# Fitting a nanobody to a mycobacterial VOC domain protein

How do you grip a surface that offers no charged side chain to pair with? That is the problem at this site on a VOC domain-containing protein from Mycobacteriaceae. It is built largely from valine, proline, alanine and glycine, and much of it lies in loops.

The target sequence is: MAIELLAPNVEIGLVTTNLKPMVEFYENFLGLPFQGDLDFPGGTMRRYGLGSNVLKLVTLDEPPAAGAVAGGGPAAAGIRYFTIVVANVTATAEQVKAAGYDVAQELAEFAPVPGMGWMFVADPDGNWVELVGPLG

The starting nanobody is: QVKLEESGGGLVQAGGSLRLSCAASGSDTEFAVMGWFRQAPGKEREFVADIITGNGKTYYADSVKGRFTIYRDNYKNTVYLQMNSLKPEDTAVYYCNALILEEFKFYWGQGTQVTVSS

In silico complex, binder last:
Amino acid sequence: MAIELLAPNVEIGLVTTNLKPMVEFYENFLGLPFQGDLDFPGGTMRRYGLGSNVLKLVTLDEPPAAGAVAGGGPAAAGIRYFTIVVANVTATAEQVKAAGYDVAQELAEFAPVPGMGWMFVADPDGNWVELVGPLG
Amino acid sequence: QVKLEESGGGLVQAGGSLRLSCAASGSDTEFAVMGWFRQAPGKEREFVADIITGNGKTYYADSVKGRFTIYRDNYKNTVYLQMNSLKPEDTAVYYCNALILEEFKFYWGQGTQVTVSS
């Protein structure tokens, strides 16, 4: 018997010691709607909506011993990236380059689904974000 | 079964205009994107234009910007391509496509021929 979900969604927490640039990336560049800050014992989460999902930038009162592991899937096992579906990935790729963010993997067509493209951008902490959507 | 049917192609003189239509049927699921690609003989299929159904935002290939306009009719699940100031270089088979995001799949029409004579 599977657990009973209240609603279909996922929330992702990114722990960071580099909040200002991370806010610039997720709020200003990606345009994720800010939903508010929520304090908890040991830290604060800054919450951003993505449909029914939530991305949280988490700052801890006691910083973690190690920083983020850069390099996506090739670098280490574990949660290495997440995917955001965009309206036009060709245009988004141009915006990523114009903004000066690190293109971790250049735009390519996703061969199993002709017309769909994919790329990876690294956020300021080096976390990989996959951008997927219609080519054009 | 999803079907996309293009119409409105034909022969037109350079500088003229045509309006292509693409009627979608056979889906209970809303299309996330509807658009047009074209393929000239001996060339790869290339993007022309598309429209995001949720917010109406449009995207165009550089070669058609300012000359072509894409729009849709929500009531008929139909997308249109108004093609103005046509050039011989616009000669191609024009294909409609539509994305069902929940299936992560594009559906494609059979194409309609556009021929622009000088």

All structures and binding effects described here come from computational prediction, with no laboratory measurement behind them. Residues are numbered sequentially along each chain, without an antibody numbering scheme.

In the starting model, the nanobody's third binding loop, CDR3, gathers L99, F104 and F106 around target M116. V33 in CDR1 meets target P134, I52 and Y59 in CDR2 lie against target A87, and framework residue F47 touches target G136. Each variant is made from, and compared with, the best design so far, which we call the template.

## Y to E at position 59, L to R at position 99, F to Y at position 106

What happens when two charges and a hydroxyl enter the interface together? The result is a large predicted loss, and the template stays.

In the template, Y59 rests on target A87, N88 and A91, L99 on target M116, and F106 on target G115, M116 and P134. The variant cannot be placed reliably. Burying polar groups without partners is a plausible cost, though the blame cannot be divided among the mutations.

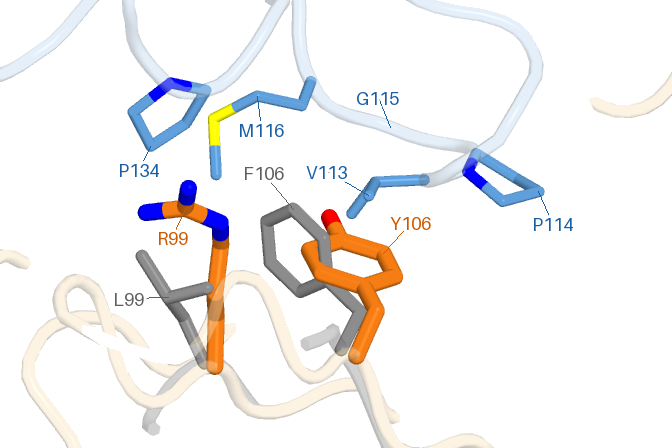
F to Y at position 106 and L to R at position 99, overlaid on the template's pose, with old side chains gray, new ones orange, and target V113, P114, G115, M116 and P134 blue. Each close-up shows one of several predicted models, with close polar atoms joined by dashes; a bond that most other predictions lack is treated as absent in the text.

## L to F at position 99

Can an aromatic ring replace this CDR3 leucine? The swap is predicted to diminish binding sharply, so leucine stays.

L99 sits against target M116, while the phenylalanine variant has no dependable bound structure. Both side chains are nonpolar, which suggests that the ring fits poorly among its present neighbors.

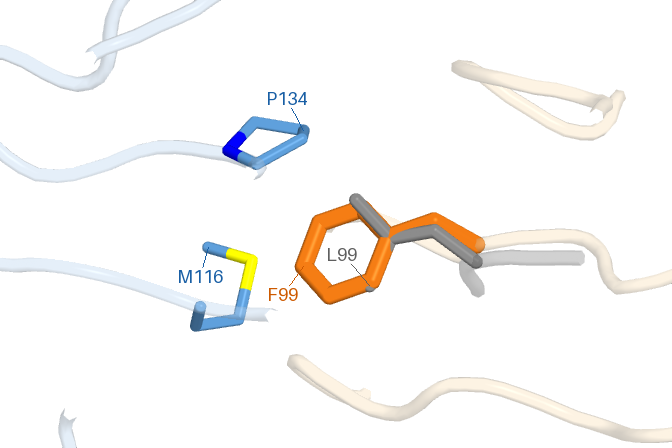
L to F at position 99, beside target M116 and P134.

## F to G at position 106

What if this CDR3 position gives up its side chain? A large predicted loss follows, and the mutation is dropped.

F106 covers target G115, M116 and P134. Glycine removes that surface and makes the backbone more flexible, either of which could explain why no convincing complex emerges.

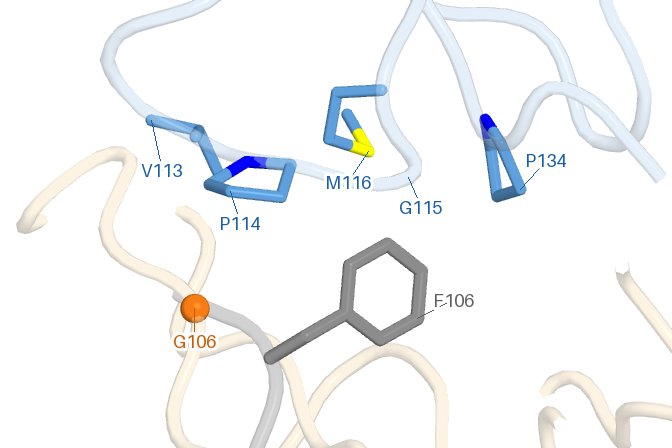
F to G at position 106, with target V113 through M116 and P134.

## L to I at position 99

Does leucine's isomer serve equally well? Predicted binding falls steeply, and the template is unchanged.

Leucine reaches target M116, but the variant's placement is too uncertain to say what isoleucine touches. Branching closer to the backbone may disturb the fit, though the contacts do not explain so large an effect.

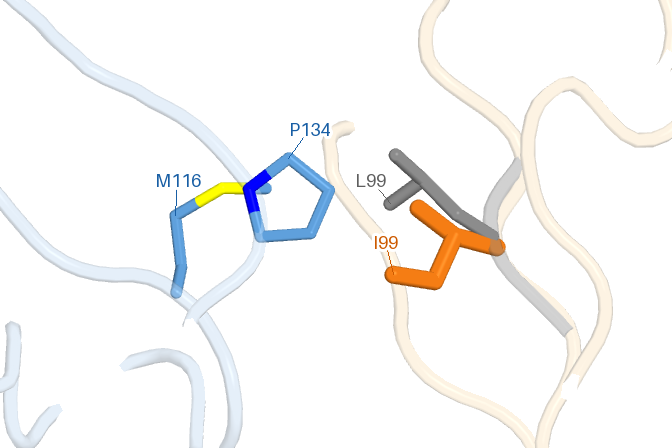
L to I at position 99, overlaid on the template's pose near target M116 and P134.

## K to W at position 105

How does tryptophan fare in place of this CDR3 lysine? It brings a predicted gain, and the variant becomes the template.

K105 only grazes target V113, whereas W105 settles against it. A broad indole ring probably covers valine's methyl groups better than a flexible, charged chain can. The gain comes even though binder Y59 loses touch with target A91.

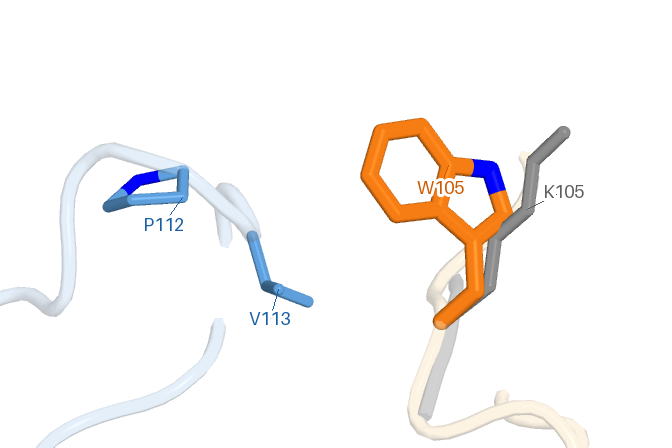
K to W at position 105, next to target P112 and V113.

## F to I at position 31, L to F at position 99, F to I at position 106

What comes of redistributing nonpolar bulk across CDR1 and CDR3? The combination is predicted to boost binding, and all three mutations carry forward.

Where L99 meets only target M116, F99 also reaches V85 and P134. I106 keeps target G115 and M116 while trading P134 for V113. Position 31 has no steady contact before or after. Elsewhere, binder Y59 regains target A91, L101 picks up target V85, and F104 leaves target V113.

Recall that F99 alone gives a large predicted loss. Perhaps the smaller residue at 106 makes room for its ring, but I31 and W105 also differ from that earlier setting, so no single mutation gets the credit.

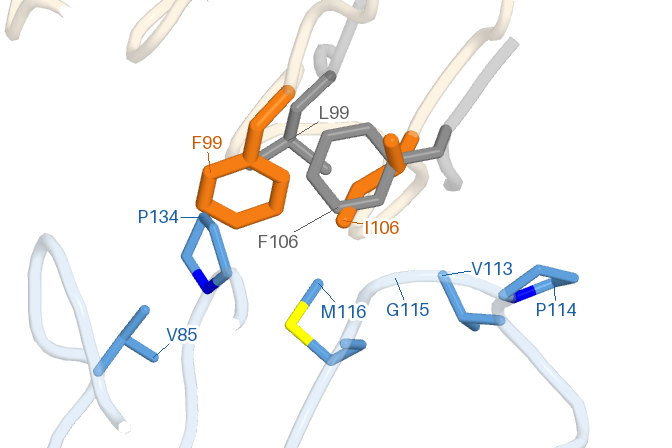
F to I at position 106 and L to F at position 99, with target V85, V113 through M116 and P134.

## Y to F at position 59

Does this CDR2 tyrosine need its hydroxyl? Predicted binding is essentially unchanged, and the template keeps tyrosine.

Either ring lies against target N88 and A91, suggesting that the hydroxyl adds little. Binder V33 slips away from target P134 without evident cost.

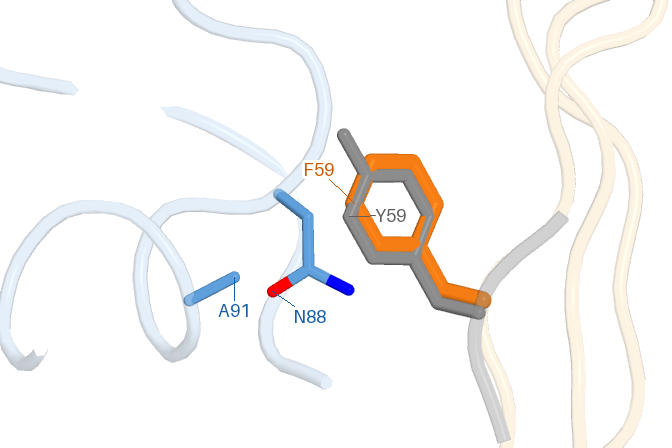
Y to F at position 59, beside target N88 and A91.

## D to L at position 50

What if a CDR2 aspartate becomes a leucine? This is a predicted gain, and L50 joins the template.

D50 makes only glancing contact with target N88. L50 fits against it, and binder V33 gains target A87. Although asparagine is polar, it cannot cancel a negative charge, so leucine may provide contact while avoiding the cost of stripping water from a carboxylate.

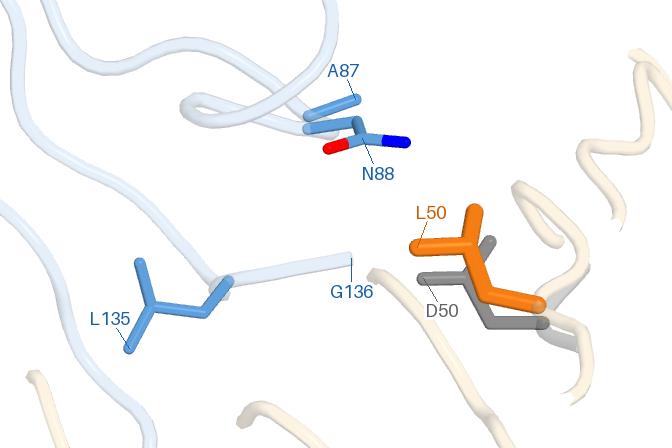
D to L at position 50, with target A87, N88, L135 and G136.

## V to F at position 33, L to I at position 50, L to A at position 101

How does the interface take a mutation in each binding loop? Together they are predicted to diminish binding greatly, and none is kept.

In the template, V33 touches target A87 and P134, L50 meets target N88, and L101 meets target V85. The variant finds no reliable binding position. Crowding at 33, altered branching at 50 and lost reach at 101 are all possible causes.

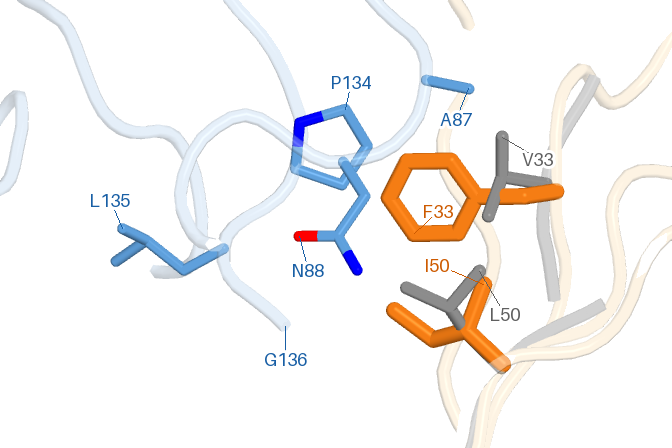
L to I at position 50 and V to F at position 33, overlaid on the template's pose with target A87, N88 and P134 through G136.

## I to A at position 106

Is a methyl group enough here? Alanine produces a large predicted loss, so isoleucine remains.

In the current template, I106 spans target V113, G115, M116 and P134. With alanine, as with glycine earlier, the modelled complex becomes uncertain. This position appears to need substantial nonpolar bulk.

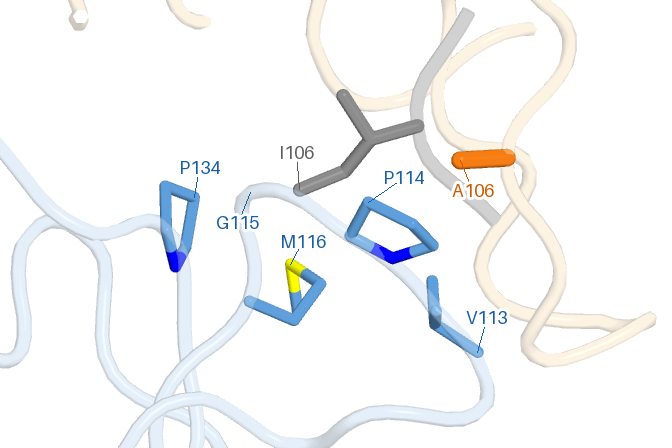
I to A at position 106, with target V113 through M116 and P134.

## L to F at position 101

What does a ring do at this CDR3 position? It makes little predicted difference, and the template retains leucine.

Both side chains contact target V85, so the added bulk finds no new partner. Binder F104 also loses its contact with target F110.

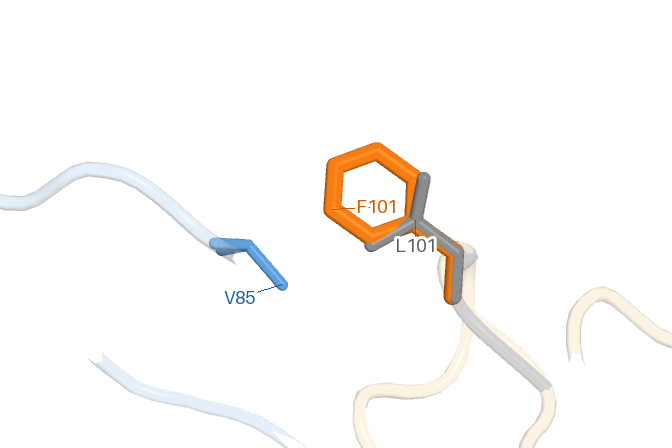
L to F at position 101, next to target V85.

## Y to F at position 59, with L50 present

Does the hydroxyl matter now that CDR2 has changed? The prediction again holds about level, and Y59 stays.

Phenylalanine preserves the contacts with target N88 and A91. Seeing this in two templates strengthens the inference that the hydroxyl is dispensable.

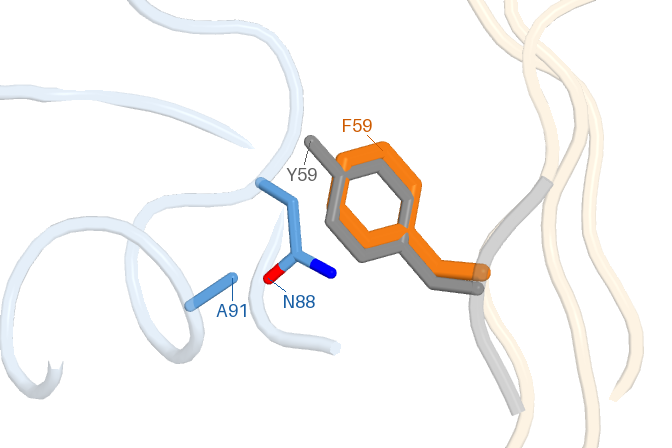
Y to F at position 59, with target N88 and A91.

## F to N at position 104

Can a small amide stand in for this CDR3 ring? The predicted loss is large, and the template stands.

F104 nestles among target F110, M116 and V132, and the variant yields no trustworthy arrangement. Asparagine is probably too short and too polar for these hydrophobic side chains, which offer little to replace its hydrogen bonds with water.

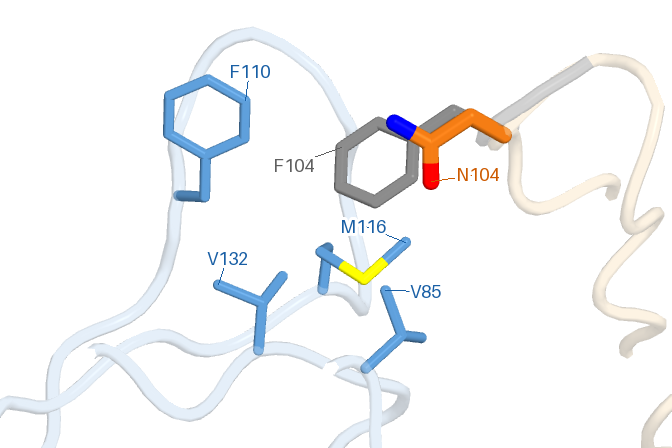
F to N at position 104, overlaid on the template's pose with target V85, F110, M116 and V132.

## W to S at position 105

What happens when serine replaces the tryptophan? The mutation is predicted to diminish binding, so W105 is retained.

S105 no longer holds target V113 or any other steady partner. Binder F104 also loses target F110, and I106 loses target P134, hinting that tryptophan helps seat its neighbors in the loop.

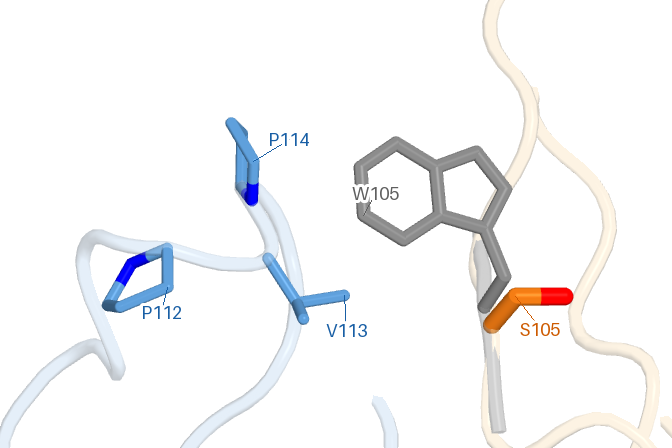
W to S at position 105, beside target P112, V113 and P114.

## Y to F at position 59, F to N at position 99, F to Y at position 104

What if CDR2 sheds a polar group while CDR3 acquires two? Predicted binding drops heavily, and the variant is set aside.

The template has Y59 on target N88 and A91, F99 on target V85, M116 and P134, and F104 on target F110, M116 and V132. The new contacts cannot be read with confidence. Since F59 alone is neutral, the polar groups near target M116 are the likelier cause, although their effects cannot be separated.

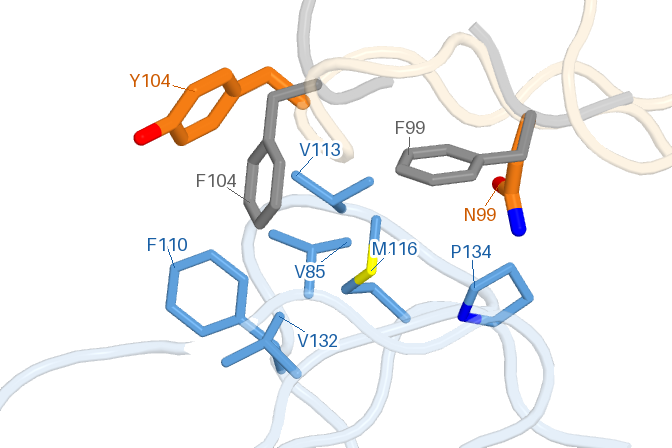
F to Y at position 104 and F to N at position 99, overlaid on the template's pose with target V85, F110, V113, M116, V132 and P134.

## F to Y at position 99

How much does one added hydroxyl change things? It gives a predicted loss, and phenylalanine stays.

Y99 touches the same target residues as F99, namely V85, M116 and P134, while binder V33 loses target A87. The hydroxyl may be poorly satisfied in these nonpolar surroundings, or may nudge CDR1 aside.

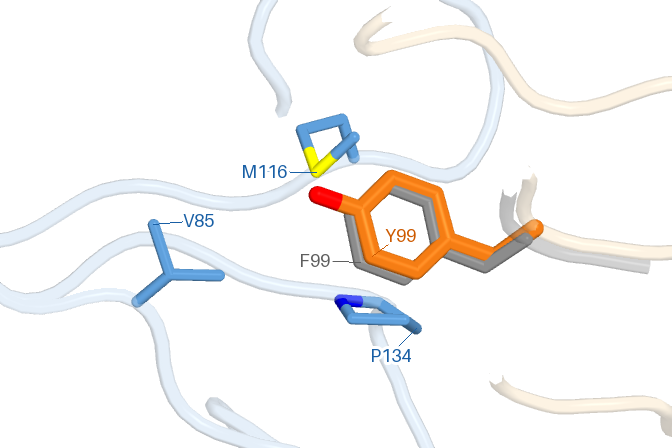
F to Y at position 99, with target V85, M116 and P134.

## The design with I31, L50, F99, W105 and I106

The best design overall is: QVKLEESGGGLVQAGGSLRLSCAASGSDTEIAVMGWFRQAPGKEREFVALIITGNGKTYYADSVKGRFTIYRDNYKNTVYLQMNSLKPEDTAVYYCNAFILEEFWIYWGQGTQVTVSS

Its five mutations add up to a large predicted gain over the start, and its interface is modelled with confidence. In that model, the binder's framework residue W108 also lies against target P114 and hydrogen bonds to its backbone.

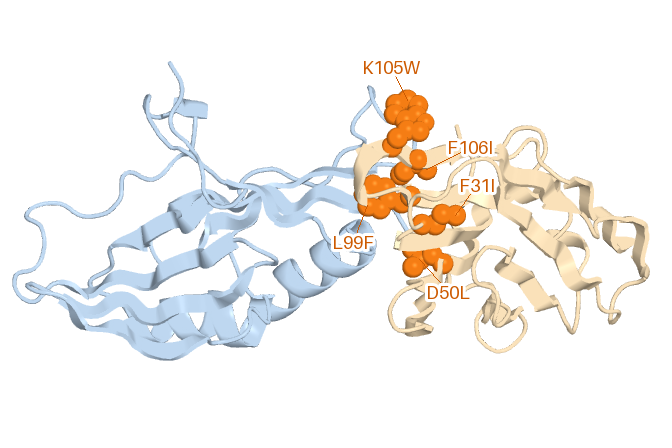
The whole final complex, with the target pale blue, the binder pale orange, and side chains that differ from the start as orange spheres.

## What this target wants

The predictions favor a closely fitted hydrophobic CDR3 around target M116. On the binder, that means phenylalanine at 104, a sizeable nonpolar residue at 106, and tryptophan at 105 to cover target V113. Phenylalanine is favored at 99 in the company of I31, W105 and I106, but not on its own in the starting design.

Near target N88, the models prefer leucine to aspartate at binder position 50. They are more permissive at 59, which takes tyrosine or phenylalanine, and at 101, which takes leucine or phenylalanine.

The predictions argue against polar or charged groups around target M116, and against very small side chains at binder positions 105 and 106. Hydrophobicity alone is not enough, however: at position 99, even exchanging leucine for its isomer is predicted to be costly, so each side chain's shape has to be judged alongside its neighbors.